# A nanobody against the aromatic surface of YbeY

A tyrosine on a helix of the rRNA maturation RNase YbeY, from Candidatus Shapirobacteria, marked the site studied here. Around it lay other aromatic side chains, with basic residues on the helix and an aspartate and valines in a loop. All structures and binding effects described here were computed, and none was measured experimentally.

Target sequence, possibly one domain of the protein: MFSINVNFVDSRTMRRFNKKYRNLDKPTTVLTFYYGEDQVVKDTCLGEVFICLAQAKKQNLTVTKLIIHGFSNLLSQIPAAKLKST

Starting nanobody: DVQLVESGGGSVQAGGSLRLSCAASGRGSPPLRVAWFRQAPGKEREFVVAILPFIGSTSYADSVKGRFTISVDNAKDTVYLQMNSLKPEDTAVYYCAADVYDRRTGRLYYYWGLGTQVTVSS

Numbering runs sequentially along each chain, without an antibody scheme. In each round, a script edited the working design, the best binder found up to that point, and the variant was compared with it. Every edit refers to a binder position.

## The helix and the neighboring strands

Round 1 paired F54Y in CDR2 with L108I in CDR3, and predicted binding was essentially unchanged. F54 had rested against target R16, F17 and K20. The tyrosine kept F17 and K20, reached Y21 and made a backbone hydrogen bond to R16, while I108 covered target F33 and Y35 as leucine had. Both edits largely preserved the original chemistry, and neither was kept.

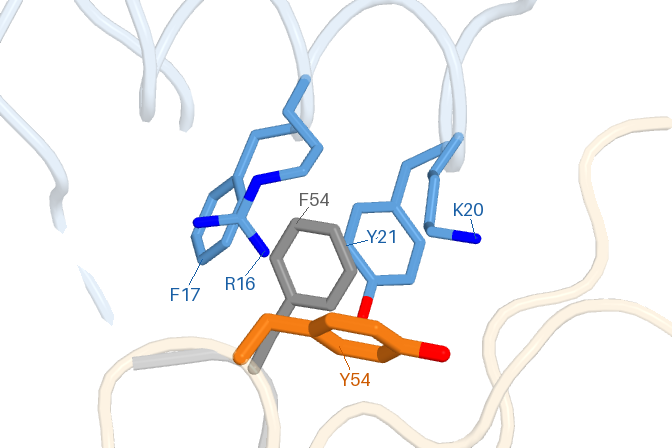
F54Y beside target R16, F17, K20 and Y21, with the old side chain gray, the new one orange and target residues blue. These views use one predicted model apiece and draw its polar contacts as dashes; only those that persist from model to model count as bonds in the text.

In round 2, L32F in CDR1 together with F54L gave stronger predicted binding. L32 had touched target Y21, F33 and Y35, and the larger ring extended this reach to E48 and F50, plausibly filling the aromatic surface more completely. L54 lay against target F17, K20 and Y21, with a backbone hydrogen bond to R16. Elsewhere, the binder gained contacts with target D38 and V40, while its L52 lost F50. The edits could not be credited separately, and both entered the working design.

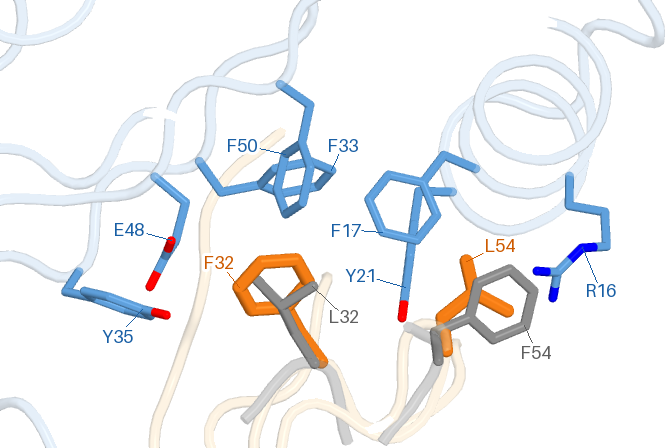
L32F and F54L with target R16, F17, Y21, F33, Y35 and F50.

Round 3 combined F32L, L54E and the CDR3 edits Y101T and Y110D, a set expected to hurt greatly. No reliable binding arrangement emerged. Previously, Y101 had met target Y21 and F33, and Y110 had met D38 and V40. Removing aromatic rings while adding acids near target F17 and D38 could explain the result, but no single cause was isolated. The variant was discarded.

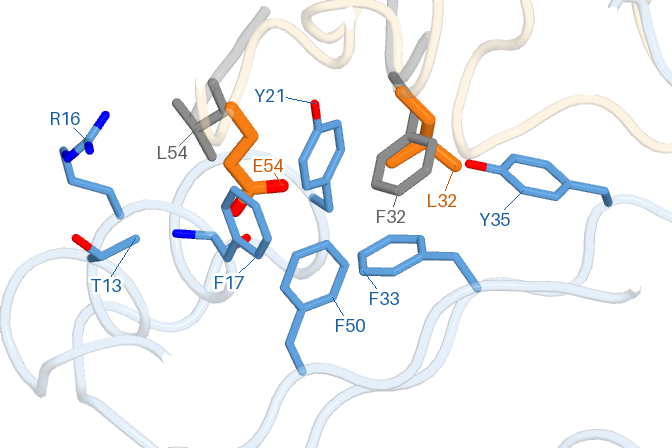
F32L and L54E laid onto the earlier design's pose, near target R16, F17, Y21, F33 and Y35.

## The helix and the loop

Round 4 introduced P31L in CDR1, L54F, and Y110R and Y111S in CDR3, and predicted binding became stronger. L31 retained proline's backbone hydrogen bond to target Y21. F54 returned to R16, F17 and K20, without leucine's hydrogen bond. R110 traded tyrosine's contacts with target D38 and V40 for a light brush against Y35 and D38, and S111 lost a faint contact with V40.

Binder F37 moved from target V40 to V41, which binder R45 also reached, while binder R33 lost Q39 and V41. A positive charge near the acidic D38 may have been useful, but the contacts did not clearly explain the gain. All four edits were carried forward.

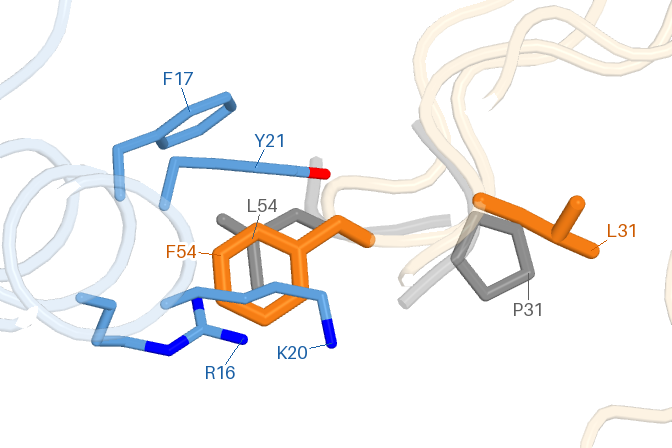
L54F and P31L beside target R16, F17, K20 and Y21.

The CDR3 edits of round 5, D99Y and R110L, were expected to hurt. Y99 lay against target Y35 just as aspartate had, so its ring found no new partner. L110 lost arginine's light contact with Y35 and D38, and binder R45 left V41. Either the bulk at 99 or the lost charge at 110 could have been responsible, and both edits were dropped.

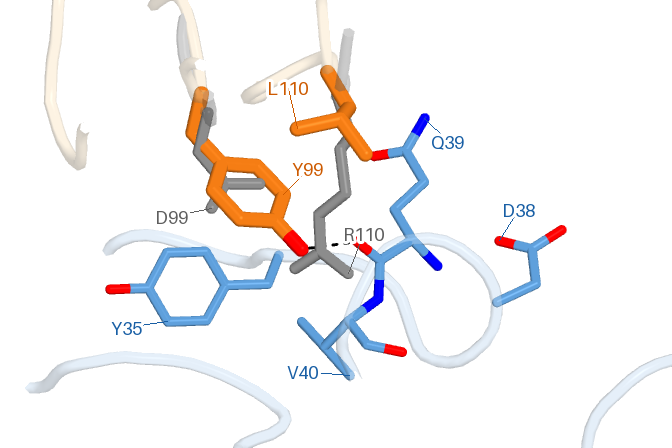
D99Y and R110L near target Y35, D38, Q39 and V40.

## CDR1 along the helix and loop

P30T in CDR1, tested in round 6, made no real difference to predicted binding. Proline had rested on target K20 and Y21, whereas threonine only grazed Y21. Binder S29 gained a backbone hydrogen bond to K20 and binder W112 reached V41, perhaps offsetting the loss. The working design kept proline.

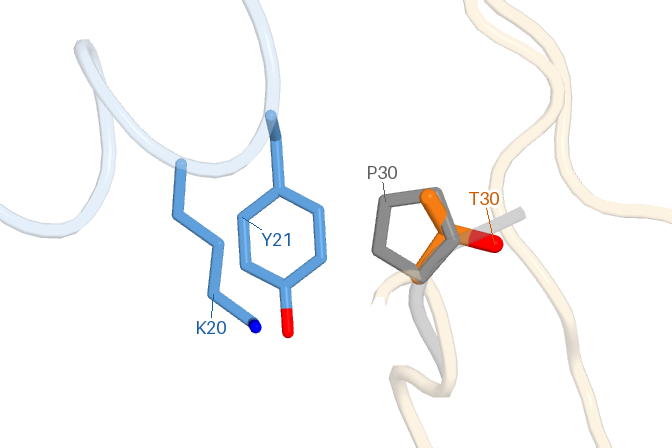
P30T next to target K20 and Y21.

Round 7 made R33F in CDR1, and predicted binding was far weaker. The binder's arginine had lain against target Y35, but with phenylalanine the complex could not be modelled with confidence. A rigid, uncharged ring may have been a poor substitute for a flexible, positive side chain near target E48, although the earlier contact alone did not explain so large a loss. R33 was retained.

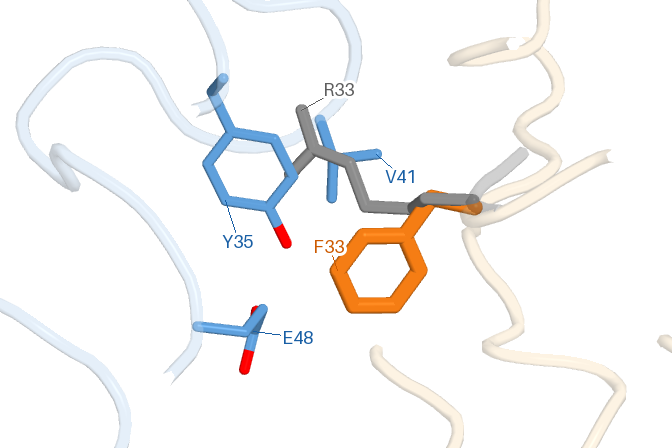
R33F near target Y35, V41 and E48.

## CDR2 and CDR3 around the helix

Round 8 tested F54L alone, and this edit was expected to help. Leucine kept phenylalanine's contacts with target R16, F17 and K20 and added a backbone hydrogen bond to R16. Binder F32 also gained contact with F17. The smaller side chain probably let both loops settle more closely against the helix. L54 joined the working design.

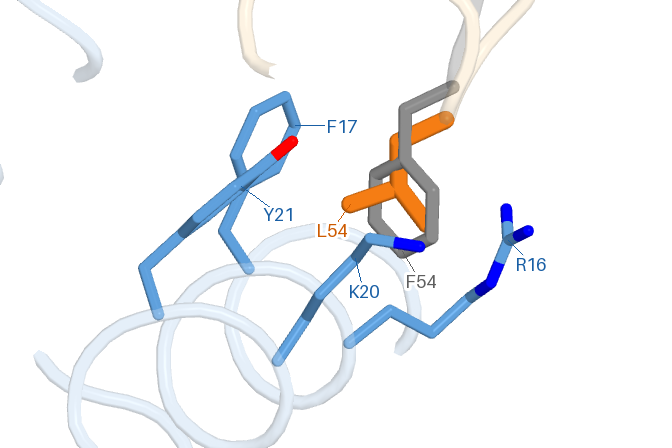
F54L against target R16, F17, K20 and Y21.

With Y101D in round 9, predicted binding weakened sharply. The tyrosine had bridged target Y21 on the helix and F33 on a strand, and the aspartate variant had no dependable placement. A short, charged side chain presumably could neither cover those rings nor repay the cost of shedding water beside them. Y101 stayed.

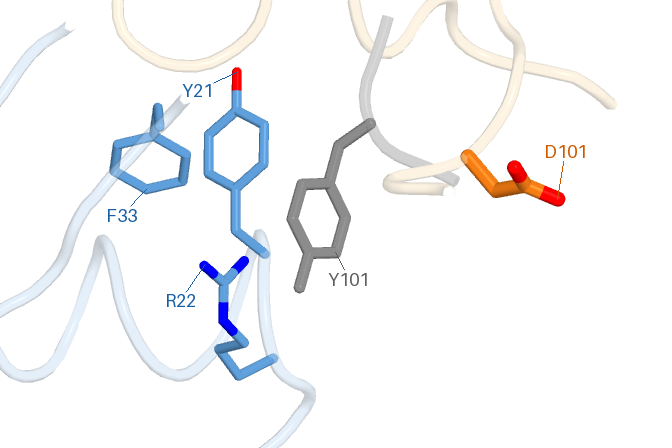
Y101D near target Y21, R22 and F33.

Round 10 tried P30N, which left predicted binding about level. Asparagine only skimmed target K20 and Y21, where proline had made firmer contact, while binder W112 gained a hydrogen bond to D38 and contact with V41. As with threonine, loosening this contact appeared to cost little. The edit was not adopted.

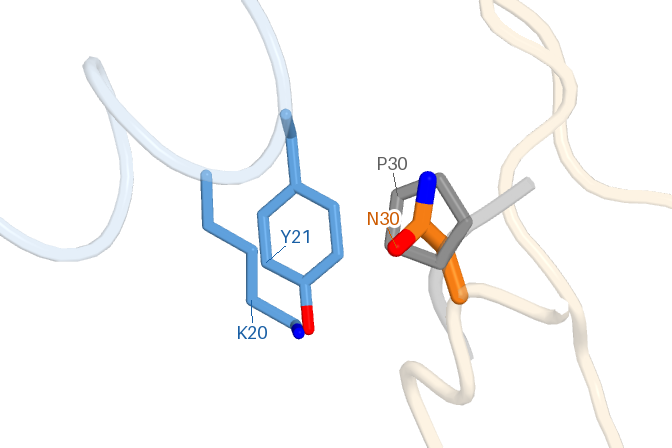
P30N beside target K20 and Y21.

## The aromatic cluster

Round 11 brought together F32L, R33H, L54V and Y101G, and predicted binding was much weaker. No trustworthy arrangement was found, so new contacts could not be assigned. Each edit shortened a side chain that had touched the target's aromatic cluster of F17, Y21, F33, Y35 and F50. Lost coverage was a likely cause, though its share at each position was unknown. None of the edits was kept.

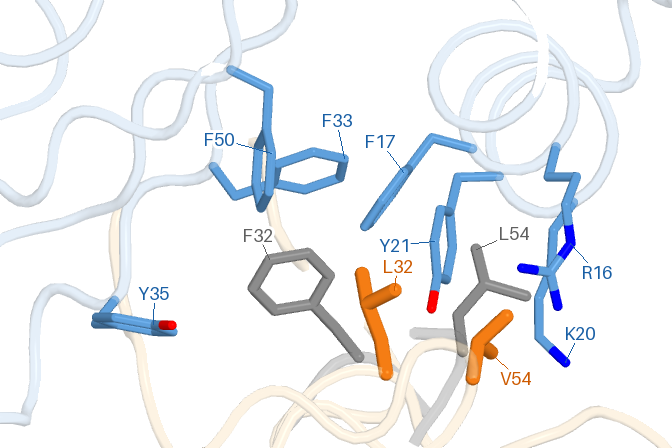
F32L and L54V laid onto the earlier design's pose, near target F17, K20, Y21, F33, Y35 and F50.

L108G, the edit in round 12, was expected to hurt severely. Leucine had covered target F33 and Y35, but glycine made no lasting contact, and the binder settled in a different position. A new contact between binder W112 and target V41 did not compensate. The leucine, which appeared to anchor CDR3, was retained.

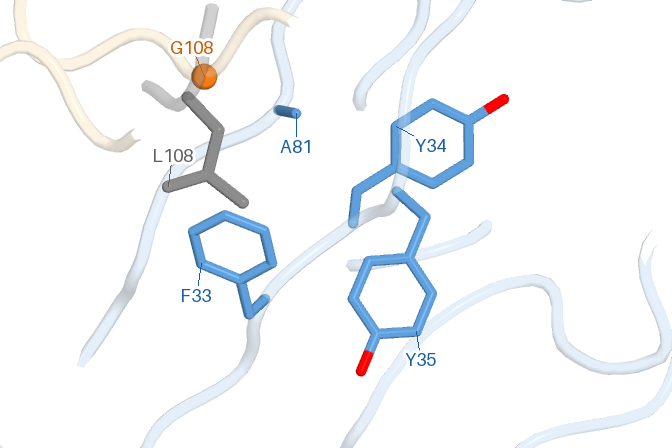
L108G near target F33, Y34, Y35 and A81.

Round 13 made L108N, and predicted binding was again far weaker. Asparagine left target F33 and Y35 for Y34, touching that residue and hydrogen bonding to its backbone, including through its own backbone. Since asparagine is close to leucine in size, this suggested that the position needed a nonpolar surface, which added hydrogen bonds could not replace. The edit was rejected.

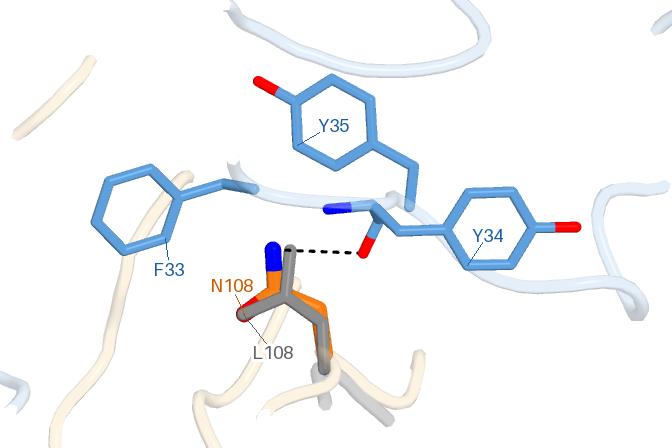
L108N beside target F33, Y34 and Y35.

## CDR2 against the helix

In round 14, L54W weakened predicted binding. Tryptophan kept the backbone hydrogen bond to target R16 and the contact with K20, but no longer lay against R16 or F17. Binder F32 also lost F17, although binder I55 reached F50 and W112 hydrogen bonded to D38. The large ring probably disturbed the fit around F17, and the hydrogen bond to R16 was evidently not sufficient by itself. L54 remained.

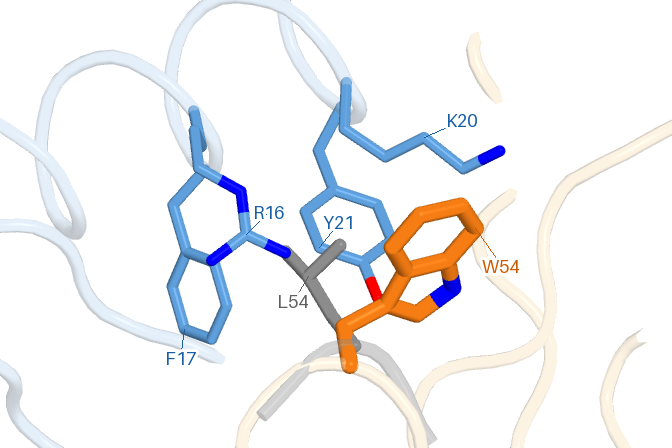
L54W with target R16, F17, K20 and Y21.

Round 15 tested I55V in CDR2, with no appreciable effect on predicted binding. Both branched, nonpolar side chains touched target F17, so isoleucine's extra carbon seemed dispensable. The working design was unchanged.

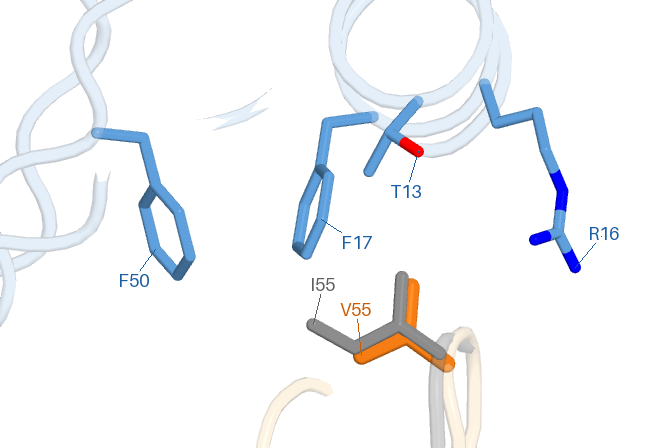
I55V near target T13, R16, F17 and F50.

## CDR1 and CDR3 across the site

Round 16 combined P30Y, Y101G, L108Q and R110G, which together were expected to hurt substantially. Y30 only brushed target F17, K20 and Y21, in place of proline's firmer contact. G101 lost target F33 and scarcely reached Y21, while Q108 kept only Y35. G110 lost the salt bridge that arginine formed with D38 in the working design.

The binder also moved, giving up the backbone hydrogen bonds from its L31 and L54 to the helix. New contacts, a salt bridge from binder R33 to target E48 and I55 against target N7, did not make up the difference. The loss was consistent with the single edits at 101 and 108, and the variant was set aside.

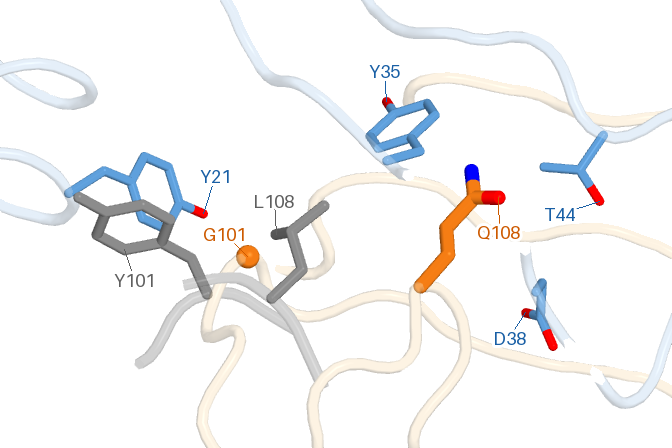
L108Q and Y101G, with the old binder laid onto the new pose, near target Y21, Y35, D38 and T44.

Predicted binding held steady with P30I in round 17. Isoleucine lay against target K20 and Y21 much as proline had. Together with the threonine and asparagine results, this suggested little need for proline's rigid ring. The edit offered no gain and was not kept.

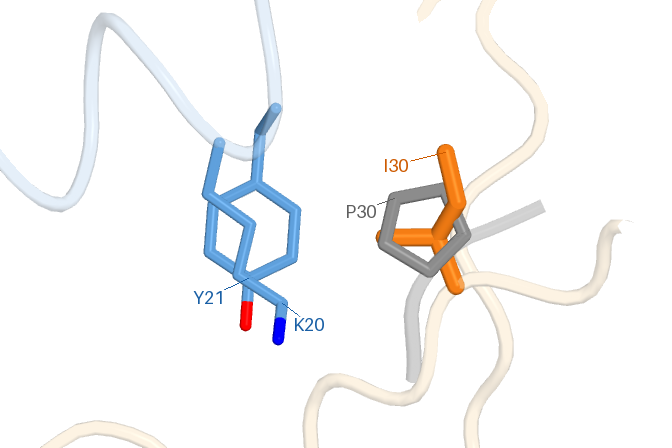
P30I against target K20 and Y21.

Round 18 made F32S, and predicted binding fell steeply. Phenylalanine had spanned target F17, Y21, F33, Y35, E48 and F50, whereas the serine variant could not be placed reliably. A small polar residue probably left the center of the aromatic surface unfilled. F32 was retained.

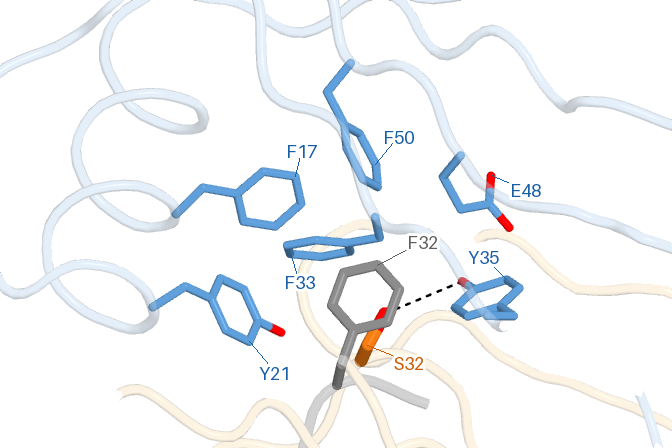
F32S among target F17, Y21, F33, Y35, E48 and F50.

## The interface as a whole

The best design overall came from round 8 and differed from the start by P31L, L32F, F54L, Y110R and Y111S. Its predicted binding was far stronger than that of the starting nanobody, and its interface was modelled with moderate confidence.

Final nanobody: DVQLVESGGGSVQAGGSLRLSCAASGRGSPLFRVAWFRQAPGKEREFVVAILPLIGSTSYADSVKGRFTISVDNAKDTVYLQMNSLKPEDTAVYYCAADVYDRRTGRLYRSWGLGTQVTVSS

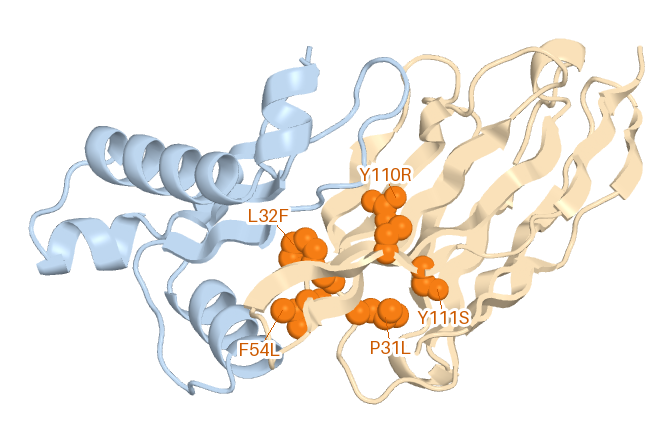
The whole final complex, with the target pale blue, the binder pale orange and side chains that differ from the start as orange spheres.

The predictions favored a binder that covered the target's aromatic cluster with closely fitting, largely nonpolar side chains. This meant phenylalanine at 32 in the center, tyrosine at 101 across target Y21 and F33, and leucine, or possibly isoleucine, at 108 against target F33 and Y35. At 54, beside target F17, leucine was preferred to phenylalanine and tryptophan. Arginine was preferred to phenylalanine at 33, and the arginine at 110 paired with target D38, although its contribution was never isolated.

Position 30 accepted threonine, asparagine or isoleucine, and position 55 accepted valine. The changes to avoid, according to the predictions, were small or strongly polar residues at 32, 101 and 108, excess bulk at 54, and an aromatic ring in place of the binder's R33.